Learning from single and grouped replacements in a two-helix interface on ribosomal protein eS6

The target is small ribosomal subunit protein eS6 from Candidatus Bathyarchaeota archaeon, a component of the ribosome's small subunit, and the sequence used here may be one domain of it. The binder is a minibinder of 94 residues.

Target sequence: MPPRLKLNITDSKNRKSEPLLLDGSQAAPFIGLKIGDIVDGSLIGRPGERFKITGGADISGFPMIQGLRGSVKKYMLLDHGKGQKKYPKGYRVKKMVRGEMISEDTAQVNLIKVD

Starting binder sequence: SEEERERAREVAGSILQAVVAESRRILRALAERADEFIEAIRNVERGVDFIVRLIREADRGERERAVRALRRLMERDRGDYAPEGREVIRRVRQ

Predicted starting complex, target first:
Amino acid sequence: MPPRLKLNITDSKNRKSEPLLLDGSQAAPFIGLKIGDIVDGSLIGRPGERFKITGGADISGFPMIQGLRGSVKKYMLLDHGKGQKKYPKGYRVKKMVRGEMISEDTAQVNLIKVD
Amino acid sequence: SEEERERAREVAGSILQAVVAESRRILRALAERADEFIEAIRNVERGVDFIVRLIREADRGERERAVRALRRLMERDRGDYAPEGREVIRRVRQ
Repeated sequence: MPPRLKLNITDSKNRKSEPLLLDGSQAAPFIGLKIGDIVDGSLIGRPGERFKITGGADISGFPMIQGLRGSVKKYMLLDHGKGQKKYPKGYRVKKMVRGEMISEDTAQVNLIKVD
Repeated sequence: SEEERERAREVAGSILQAVVAESRRILRALAERADEFIEAIRNVERGVDFIVRLIREADRGERERAVRALRRLMERDRGDYAPEGREVIRRVRQ
């Protein structure tokens, strides 16, 4: 069973952002696509519109990183965020991230409406 | 291997996205067989078999639109999916 997929659809021109929850069957067409891909709106019931995949997260909440090939789960050294004040400035924190490709483990995908 | 599975997902996703944009019937068939699809994308050959079966559920006009969409994908996409796209087209036209 493909997992449920939460879409976050943004239309910057009209300053609108809306969630769309796809069940596993509706999510199947997104598997294998990656950050940067353009999708036809017919996949989400909006024919005539086009959308760009801008990001997402897996079922554990690990963010997808553009440029990391595939859907791999990987530790990466990242600059610490503002919520990690235990560490000196400039100290990097090891964080789990996901590759750029949508897979069975993806839970959220961010779309932005294009032209 | 994991690399083979990643490749299979990429191939299937790109081909299906192009094809389902041309037919609500194919999109519906994919939705009805989503569990089968997940098993099929464990390797490229099984993914291609699955896609061919989906396209054959559509009528002649929808199948022709799907074939045209695949040709456009193969021309646009540096040839990454051309072998798989040609195989799908070959089988659909049998």

The structures and the binding outcomes below were all computed, and none was measured in a laboratory.

The binder was modelled with two helices against the target. Helix 1 ran along target loops around G32, G70 and M101 and reached the strand residue D40 and the helix residue L43. In the starting model, its E6 met G70, S71 and M101, R9 formed a salt bridge with E104, E10 formed one with R69, and Q17, V20 and A21 touched L33, L43 and D40 in turn. Helix 2 lay over the start of the target chain and a target helix: A31 and A34 sat against S25, L30 against P29, F37 against A28 and I31, and D35 and I38 near M1 and P2. Each design below changed one or more binder residues in the best design so far, and was compared with that design.

The first design carried the replacement E6K, on helix 1. E6 packed against the target's G70, S71 and M101 and made hydrogen bonds to S71, both to its backbone and to its side chain. If E6K were made, binding of this binder to the target would probably be compromised, so the starting design was kept. K6 had no reliably modelled placement. A likely reason is that a positive charge suited this spot poorly where a negative one had been.

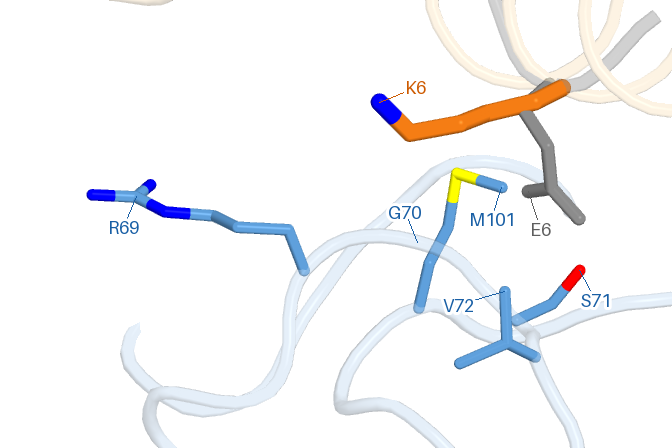
The E6K replacement on the binder, with the old side chain in gray, the new one in orange, and target residues R69, G70, S71, V72 and M101 in blue. These views use one predicted model apiece and draw its polar contacts as dashes; the discussion ignores those that don't recur across predictions.

Next came D35A, on helix 2. D35 packed against the target's M1 and its side chain hydrogen-bonded to the M1 backbone. Relative to the best design so far, D35A was predicted to leave the association with the target about the same, and it was not carried forward. A35 made only slight contact with P2, and the neighboring A34 lost its own packing on P2. That such losses cost so little suggests that the polar contact with M1 contributed little to the predicted binding.

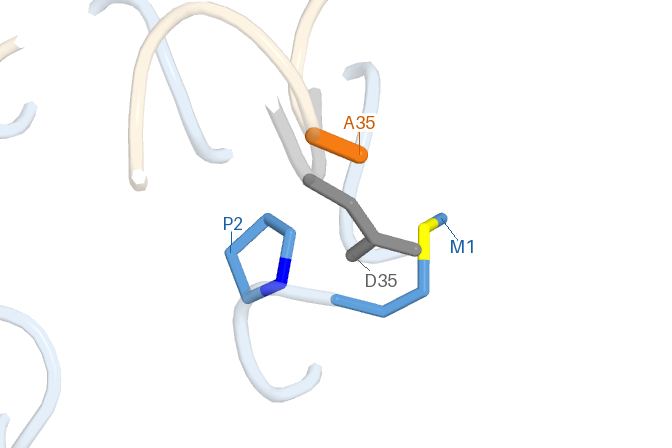
The D35A replacement on the binder, beside target residues M1 and P2.

G13I put a branched, greasy side chain on helix 1 in place of glycine, which has none. G13 had only brushed the target's I31, G32 and L33. G13I vs. the best design so far: predicted weaker, and the starting design still stood. The position of I13 could not be modelled with confidence. The added bulk probably had too little room so close to the target loop.

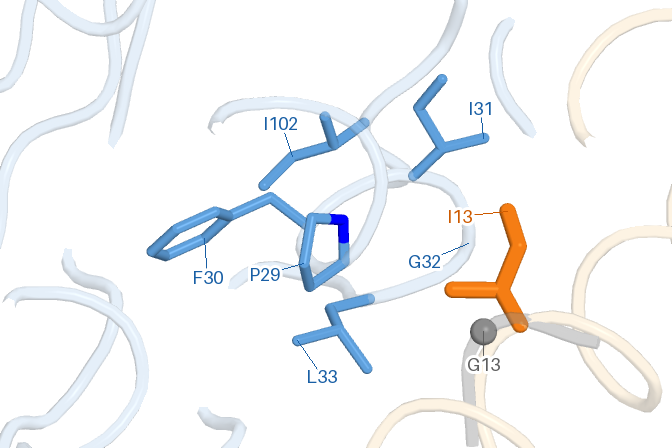
The G13I replacement, laid onto the earlier design's pose, near target residues P29, F30, I31, G32, L33 and I102.

A34M lengthened a small side chain on helix 2, where A34 packed against the target's P2 and S25. Substitution A34M, predicted standing against the best design so far: it underperformed, and was set aside. The model offered no dependable placement for M34. Size is again the likely problem, since alanine had fitted closely between the binder and these two residues.

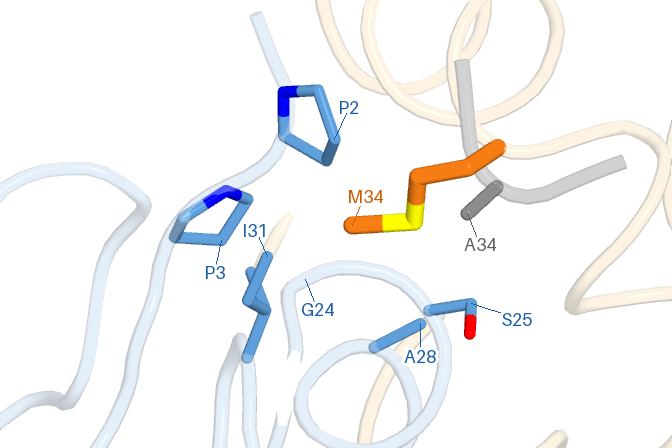
The A34M replacement on the binder, with target residues P2, P3, G24, S25, A28 and I31.

E10R reversed a charge on helix 1. E10 formed a salt bridge with the target's R69. In this prediction, E10R rendered the binder stickier toward the target, and it became the best design so far. R10 formed a salt bridge with D37, hydrogen-bonded through its side chain to the backbone of G32, and packed on K34 and M101. It also sat close to K34, which has the same charge, but the attraction to D37 and the added contacts probably outweighed that.

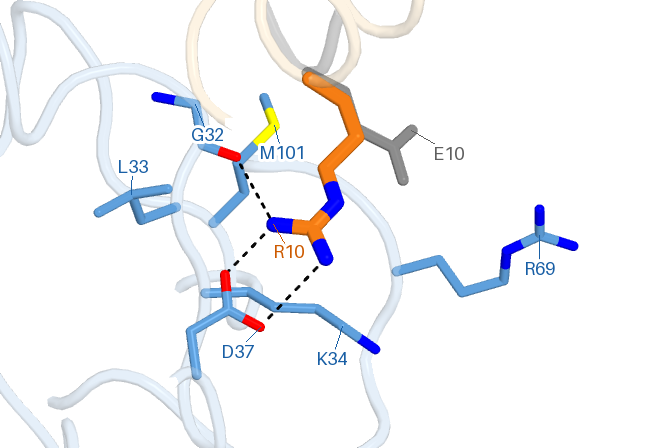
The E10R replacement on the binder, with target residues G32, L33, K34, D37, R69 and M101.

L27A, made with R10 in place, trimmed a greasy side chain on helix 2. L27 packed against the target's L43. If L27A were made, binding of this binder to the target would probably be badly compromised, so the design with R10 remained the best. A27 had no trustworthy modelled position. The likely loss was greasy surface facing L43, which the much smaller alanine could not replace.

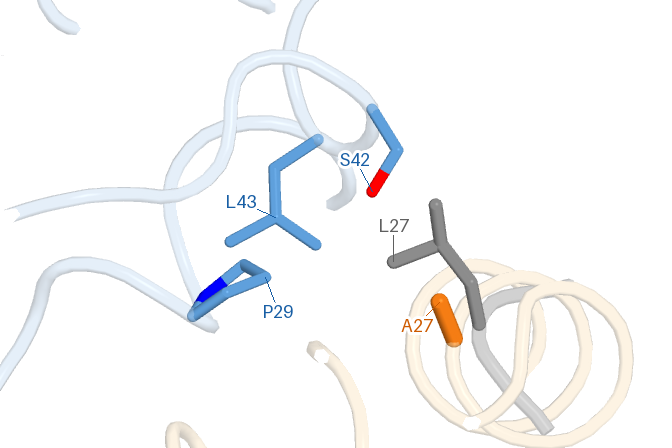
The L27A replacement on the binder, with target residues P29, S42 and L43.

The next design combined S14K/A21S/A34S. S14, on helix 1, had only grazed the target's L33; A21, also on helix 1, packed against D40; and A34, on helix 2, packed against P2 and S25. Relative to the best design so far, S14K/A21S/A34S was predicted to strengthen the association with the target by a large margin, and all three replacements were carried forward. K14 formed a salt bridge with D37, S21 still packed on D40, and S34 kept S25 but lost P2. The new salt bridge is a plausible contributor, but the three were not tested apart, so none can be given the credit.

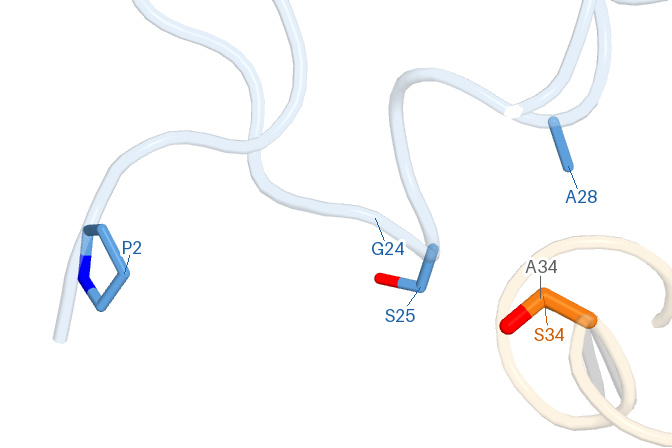
The A34S replacement on the binder, with target residues P2, G24, S25 and A28.

R10Y returned to helix 1. R10 held the salt bridge with D37, the hydrogen bond to the G32 backbone, and the packing on K34 and M101. R10Y vs. the best design so far: predicted weaker, so R10 was kept. Y10 made only faint contact with G32 and M101. Elsewhere the binder gained a hydrogen bond from R9 to S71 and packing of R9 on S103 and of L27 on L43, yet these did not make up the difference. Tyrosine carries no charge to pair with D37, which probably explains the loss.

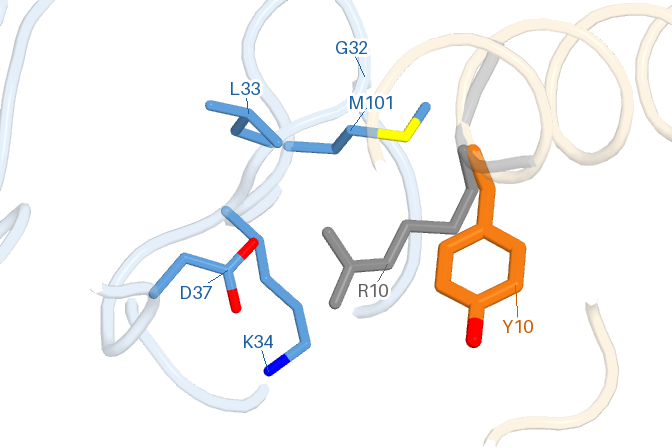
The R10Y replacement on the binder, with target residues G32, L33, K34, D37 and M101.

F37L exchanged an aromatic side chain on helix 2 for a smaller greasy one. F37 packed against the target's A28. Substitution F37L, predicted standing against the best design so far: it roughly matched it, and F37 was retained. L37 packed on A28 and also on I31, while the nearby I38 lost its packing on E104. Both side chains are greasy, so either probably suits this nonpolar patch.

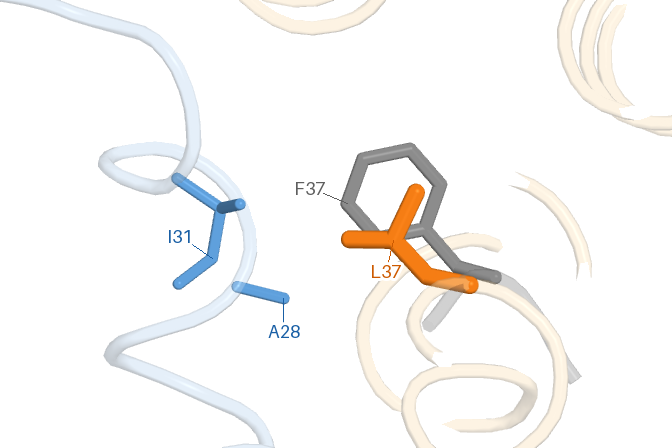
The F37L replacement on the binder, with target residues A28 and I31.

R10I tested a greasy side chain at position 10 on helix 1, in place of the arginine that bridged to D37, bonded to the G32 backbone and packed on K34 and M101. In this prediction, R10I rendered the binder far less sticky toward the target, and the arginine stayed. No placement of I10 could be trusted. Isoleucine, like tyrosine, cannot form a salt bridge with D37, and it has no polar group on its side chain to offer G32.

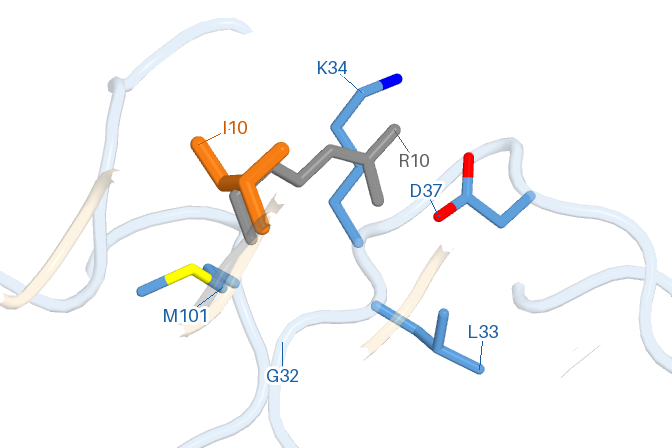
The R10I replacement on the binder, with target residues G32, L33, K34, D37 and M101.

L27Y/A31S/I38E changed three residues of helix 2 together. L27 lightly touched the target's P29, S42 and L43, A31 packed on S25, and I38 packed on E104. If L27Y/A31S/I38E were made, binding of this binder to the target would probably be badly compromised, and the group was dropped. Yet the modelled contacts looked respectable: Y27 packed on P29 and L43 and hydrogen-bonded to the L43 backbone, S31 still packed on S25, and E38 packed on I31 and formed a salt bridge with R4. These contacts do not explain the result, and the blame cannot be divided among the three.

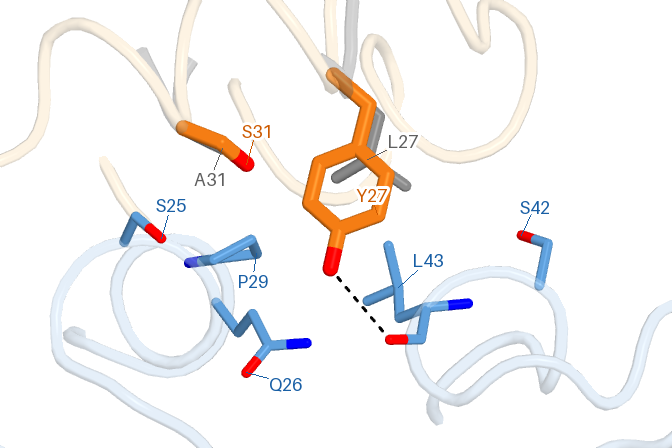
The L27Y and A31S replacements on the binder, with target residues S25, Q26, P29, S42 and L43.

E6S shortened the first contact residue of helix 1 and removed its charge. E6 still packed on G70, S71 and M101 and held its two hydrogen bonds to S71. Relative to the best design so far, E6S was predicted to leave the association with the target about the same, and E6 was kept. S6 only skimmed those three residues, while L27 gained packing on L43 and V20 lost it. Since losing the hydrogen bonds cost little here, the trouble with K6 was probably its positive charge more than the bonds it gave up.

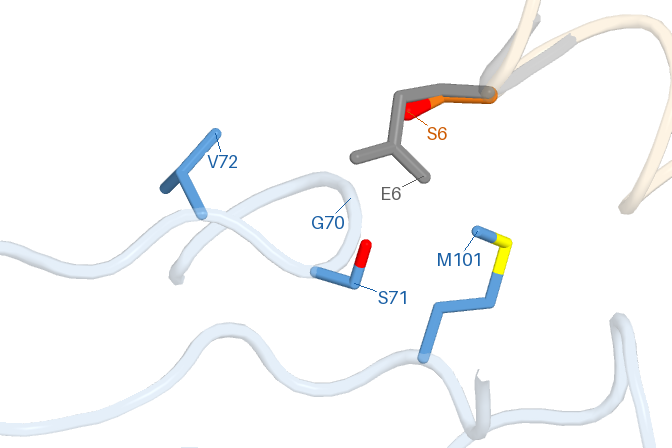
The E6S replacement on the binder, with target residues G70, S71, V72 and M101.

R10E put glutamate back at position 10 of helix 1, now with K14, S21 and S34 present. R10 had its salt bridge with D37, its hydrogen bond to the G32 backbone, and its packing on K34 and M101. R10E vs. the best design so far: predicted far weaker, so R10 again stayed. E10 formed a salt bridge with K34 this time. That did not compensate, probably because the attraction to D37 was gone and a second negative charge had arrived in its neighborhood.

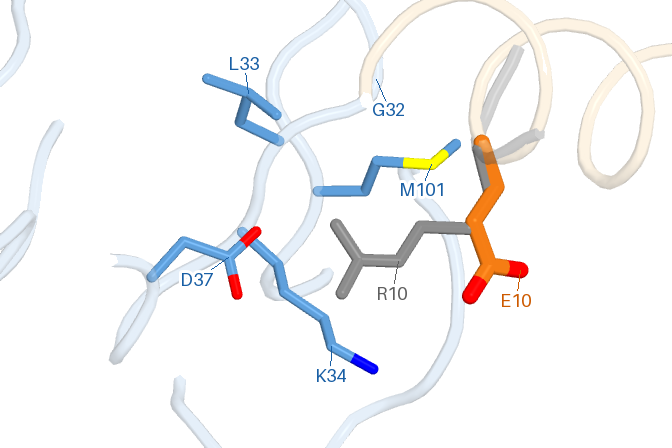
The R10E replacement on the binder, with target residues G32, L33, K34, D37 and M101.

Q17M swapped a polar side chain on helix 1 for a greasy one of similar length. Q17 packed against the target's L33 and V39. Substitution Q17M, predicted standing against the best design so far: it underperformed, and Q17 was kept. M17 packed on L33 and V39 and added L43, so its contacts appeared richer, not poorer. They do not account for the loss.

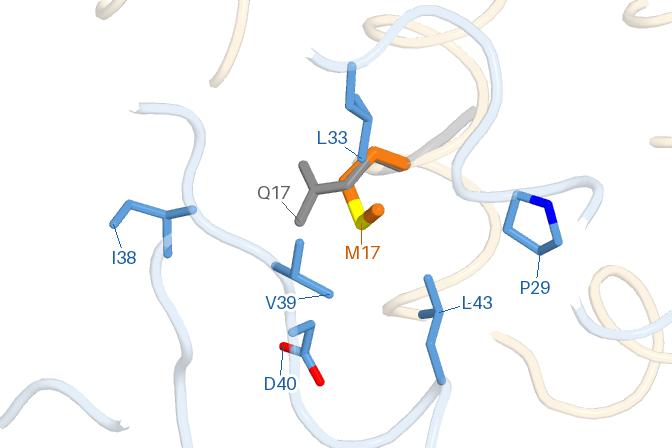
The Q17M replacement on the binder, with target residues P29, L33, I38, V39, D40 and L43.

E6D/K14R/A31D altered two residues on helix 1 and one on helix 2. E6 packed on G70, S71 and M101 with two hydrogen bonds to S71, K14 formed a salt bridge with D37, and A31 packed on S25. In this prediction, E6D/K14R/A31D rendered the binder far less sticky toward the target, and none of the three was adopted. D6 kept both hydrogen bonds and its packing on G70 and M101, R14 packed on L33 and D37 without the former salt bridge, and D31 hydrogen-bonded to S25. The lost salt bridge may have mattered, but this group alone cannot show which replacement did the harm.

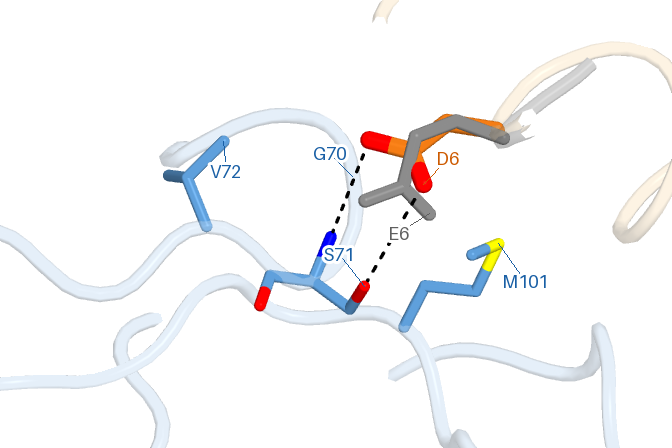
The E6D replacement, from the design E6D/K14R/A31D, with target residues G70, S71, V72 and M101.

K14F/Q17E/L27K changed the character of three side chains at once. On helix 1, K14 formed its salt bridge with D37 and Q17 packed on L33 and V39; on helix 2, L27 lightly touched P29, S42 and L43. If K14F/Q17E/L27K were made, binding of this binder to the target would probably be badly compromised, and the best design so far was unchanged. None of the three new side chains could be placed reliably. A charged lysine facing greasy L43 and the loss of K14's charge near D37 are both plausible causes, but they cannot be separated.

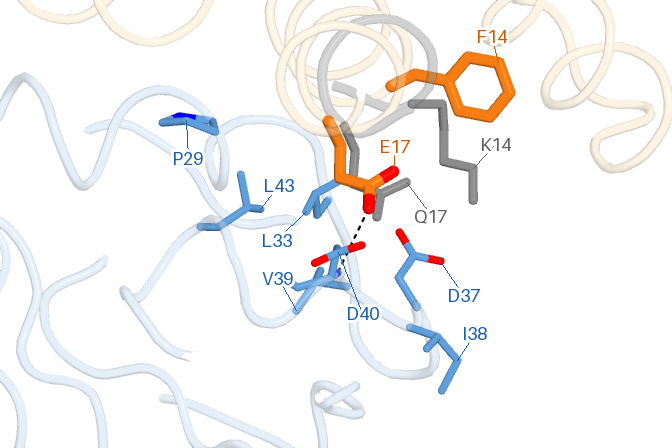
The Q17E and K14F replacements on the binder, with target residues P29, L33, D37, I38, V39, D40 and L43.

E6D was then made alone, on helix 1, where E6 packed on G70, S71 and M101 and hydrogen-bonded to the backbone and side chain of S71. Relative to the best design so far, E6D was predicted to strengthen the association with the target, and it was carried forward. D6 kept both hydrogen bonds and the packing on G70 and M101, though not on S71, and R9 gained packing on S103. Aspartate keeps the negative charge on a shorter side chain, which probably suits this tight spot. The result also suggests that the earlier group containing E6D failed because of K14R, A31D or the combination, not E6D by itself.

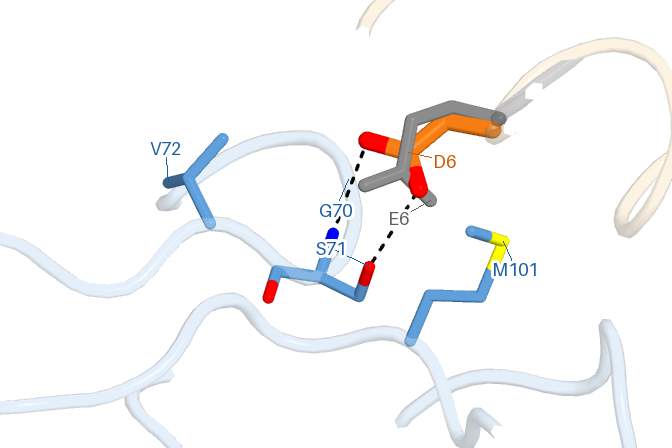
The E6D replacement, made alone, with target residues G70, S71, V72 and M101.

That last design was the best overall, and was predicted to bind far better than the starting one. It differed from the start by E6D/E10R/S14K/A21S/A34S.

Final binder sequence: SEEERDRARRVAGKILQAVVSESRRILRALAERSDEFIEAIRNVERGVDFIVRLIREADRGERERAVRALRRLMERDRGDYAPEGREVIRRVRQ

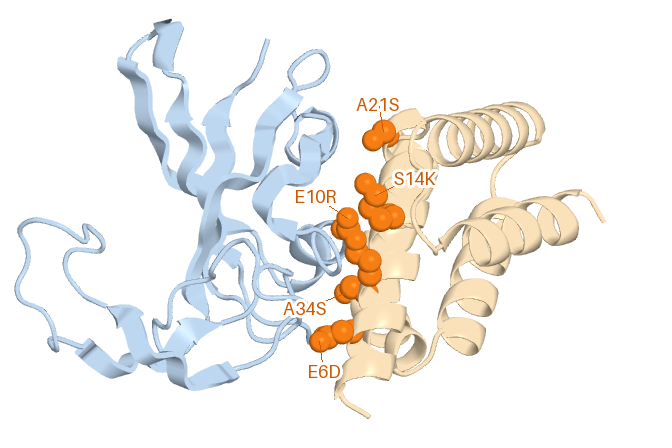
The whole final complex, with the target in pale blue, the binder in pale orange, and the side chains that differ from the start as orange spheres.

What this target wants from a binder, as far as the predictions go, begins with position 10 on helix 1. They favor arginine there, reaching D37 and the G32 backbone; tyrosine, isoleucine and glutamate all fared worse. At position 6 they favor a short acid beside S71. Serine did about as well as glutamate, while lysine did worse, so a positive charge is the thing to avoid. Lysine at 14 can also reach D37, but it arrived with two serines and its own share is unknown, and it is not among the main contacts of the final model.

Size matters close to the target. The predictions favor leaving glycine at 13 and keeping 34 small, since isoleucine and methionine there were each worse. Serine at 34, like serine at 21, came only as part of a successful group. On helix 2, leucine at 27 should stay: cutting it to alanine was very costly, and tyrosine and lysine appeared only in groups that failed. Position 37 needs a greasy side chain, with phenylalanine and leucine about equal. Glutamine at 17 is better kept than changed to methionine, for reasons the contacts do not reveal.

Some positions allow less certain advice. Aspartate at 35 seems dispensable. Changes at 31 and 38 were tried only within losing groups, so keeping alanine and isoleucine is the cautious choice. R9, V20 and L30 touch the target in the final model but were never varied, so their importance remains untested. Finally, more contacts did not always mean a better prediction, so each replacement is best judged by its outcome as well as by what it touches.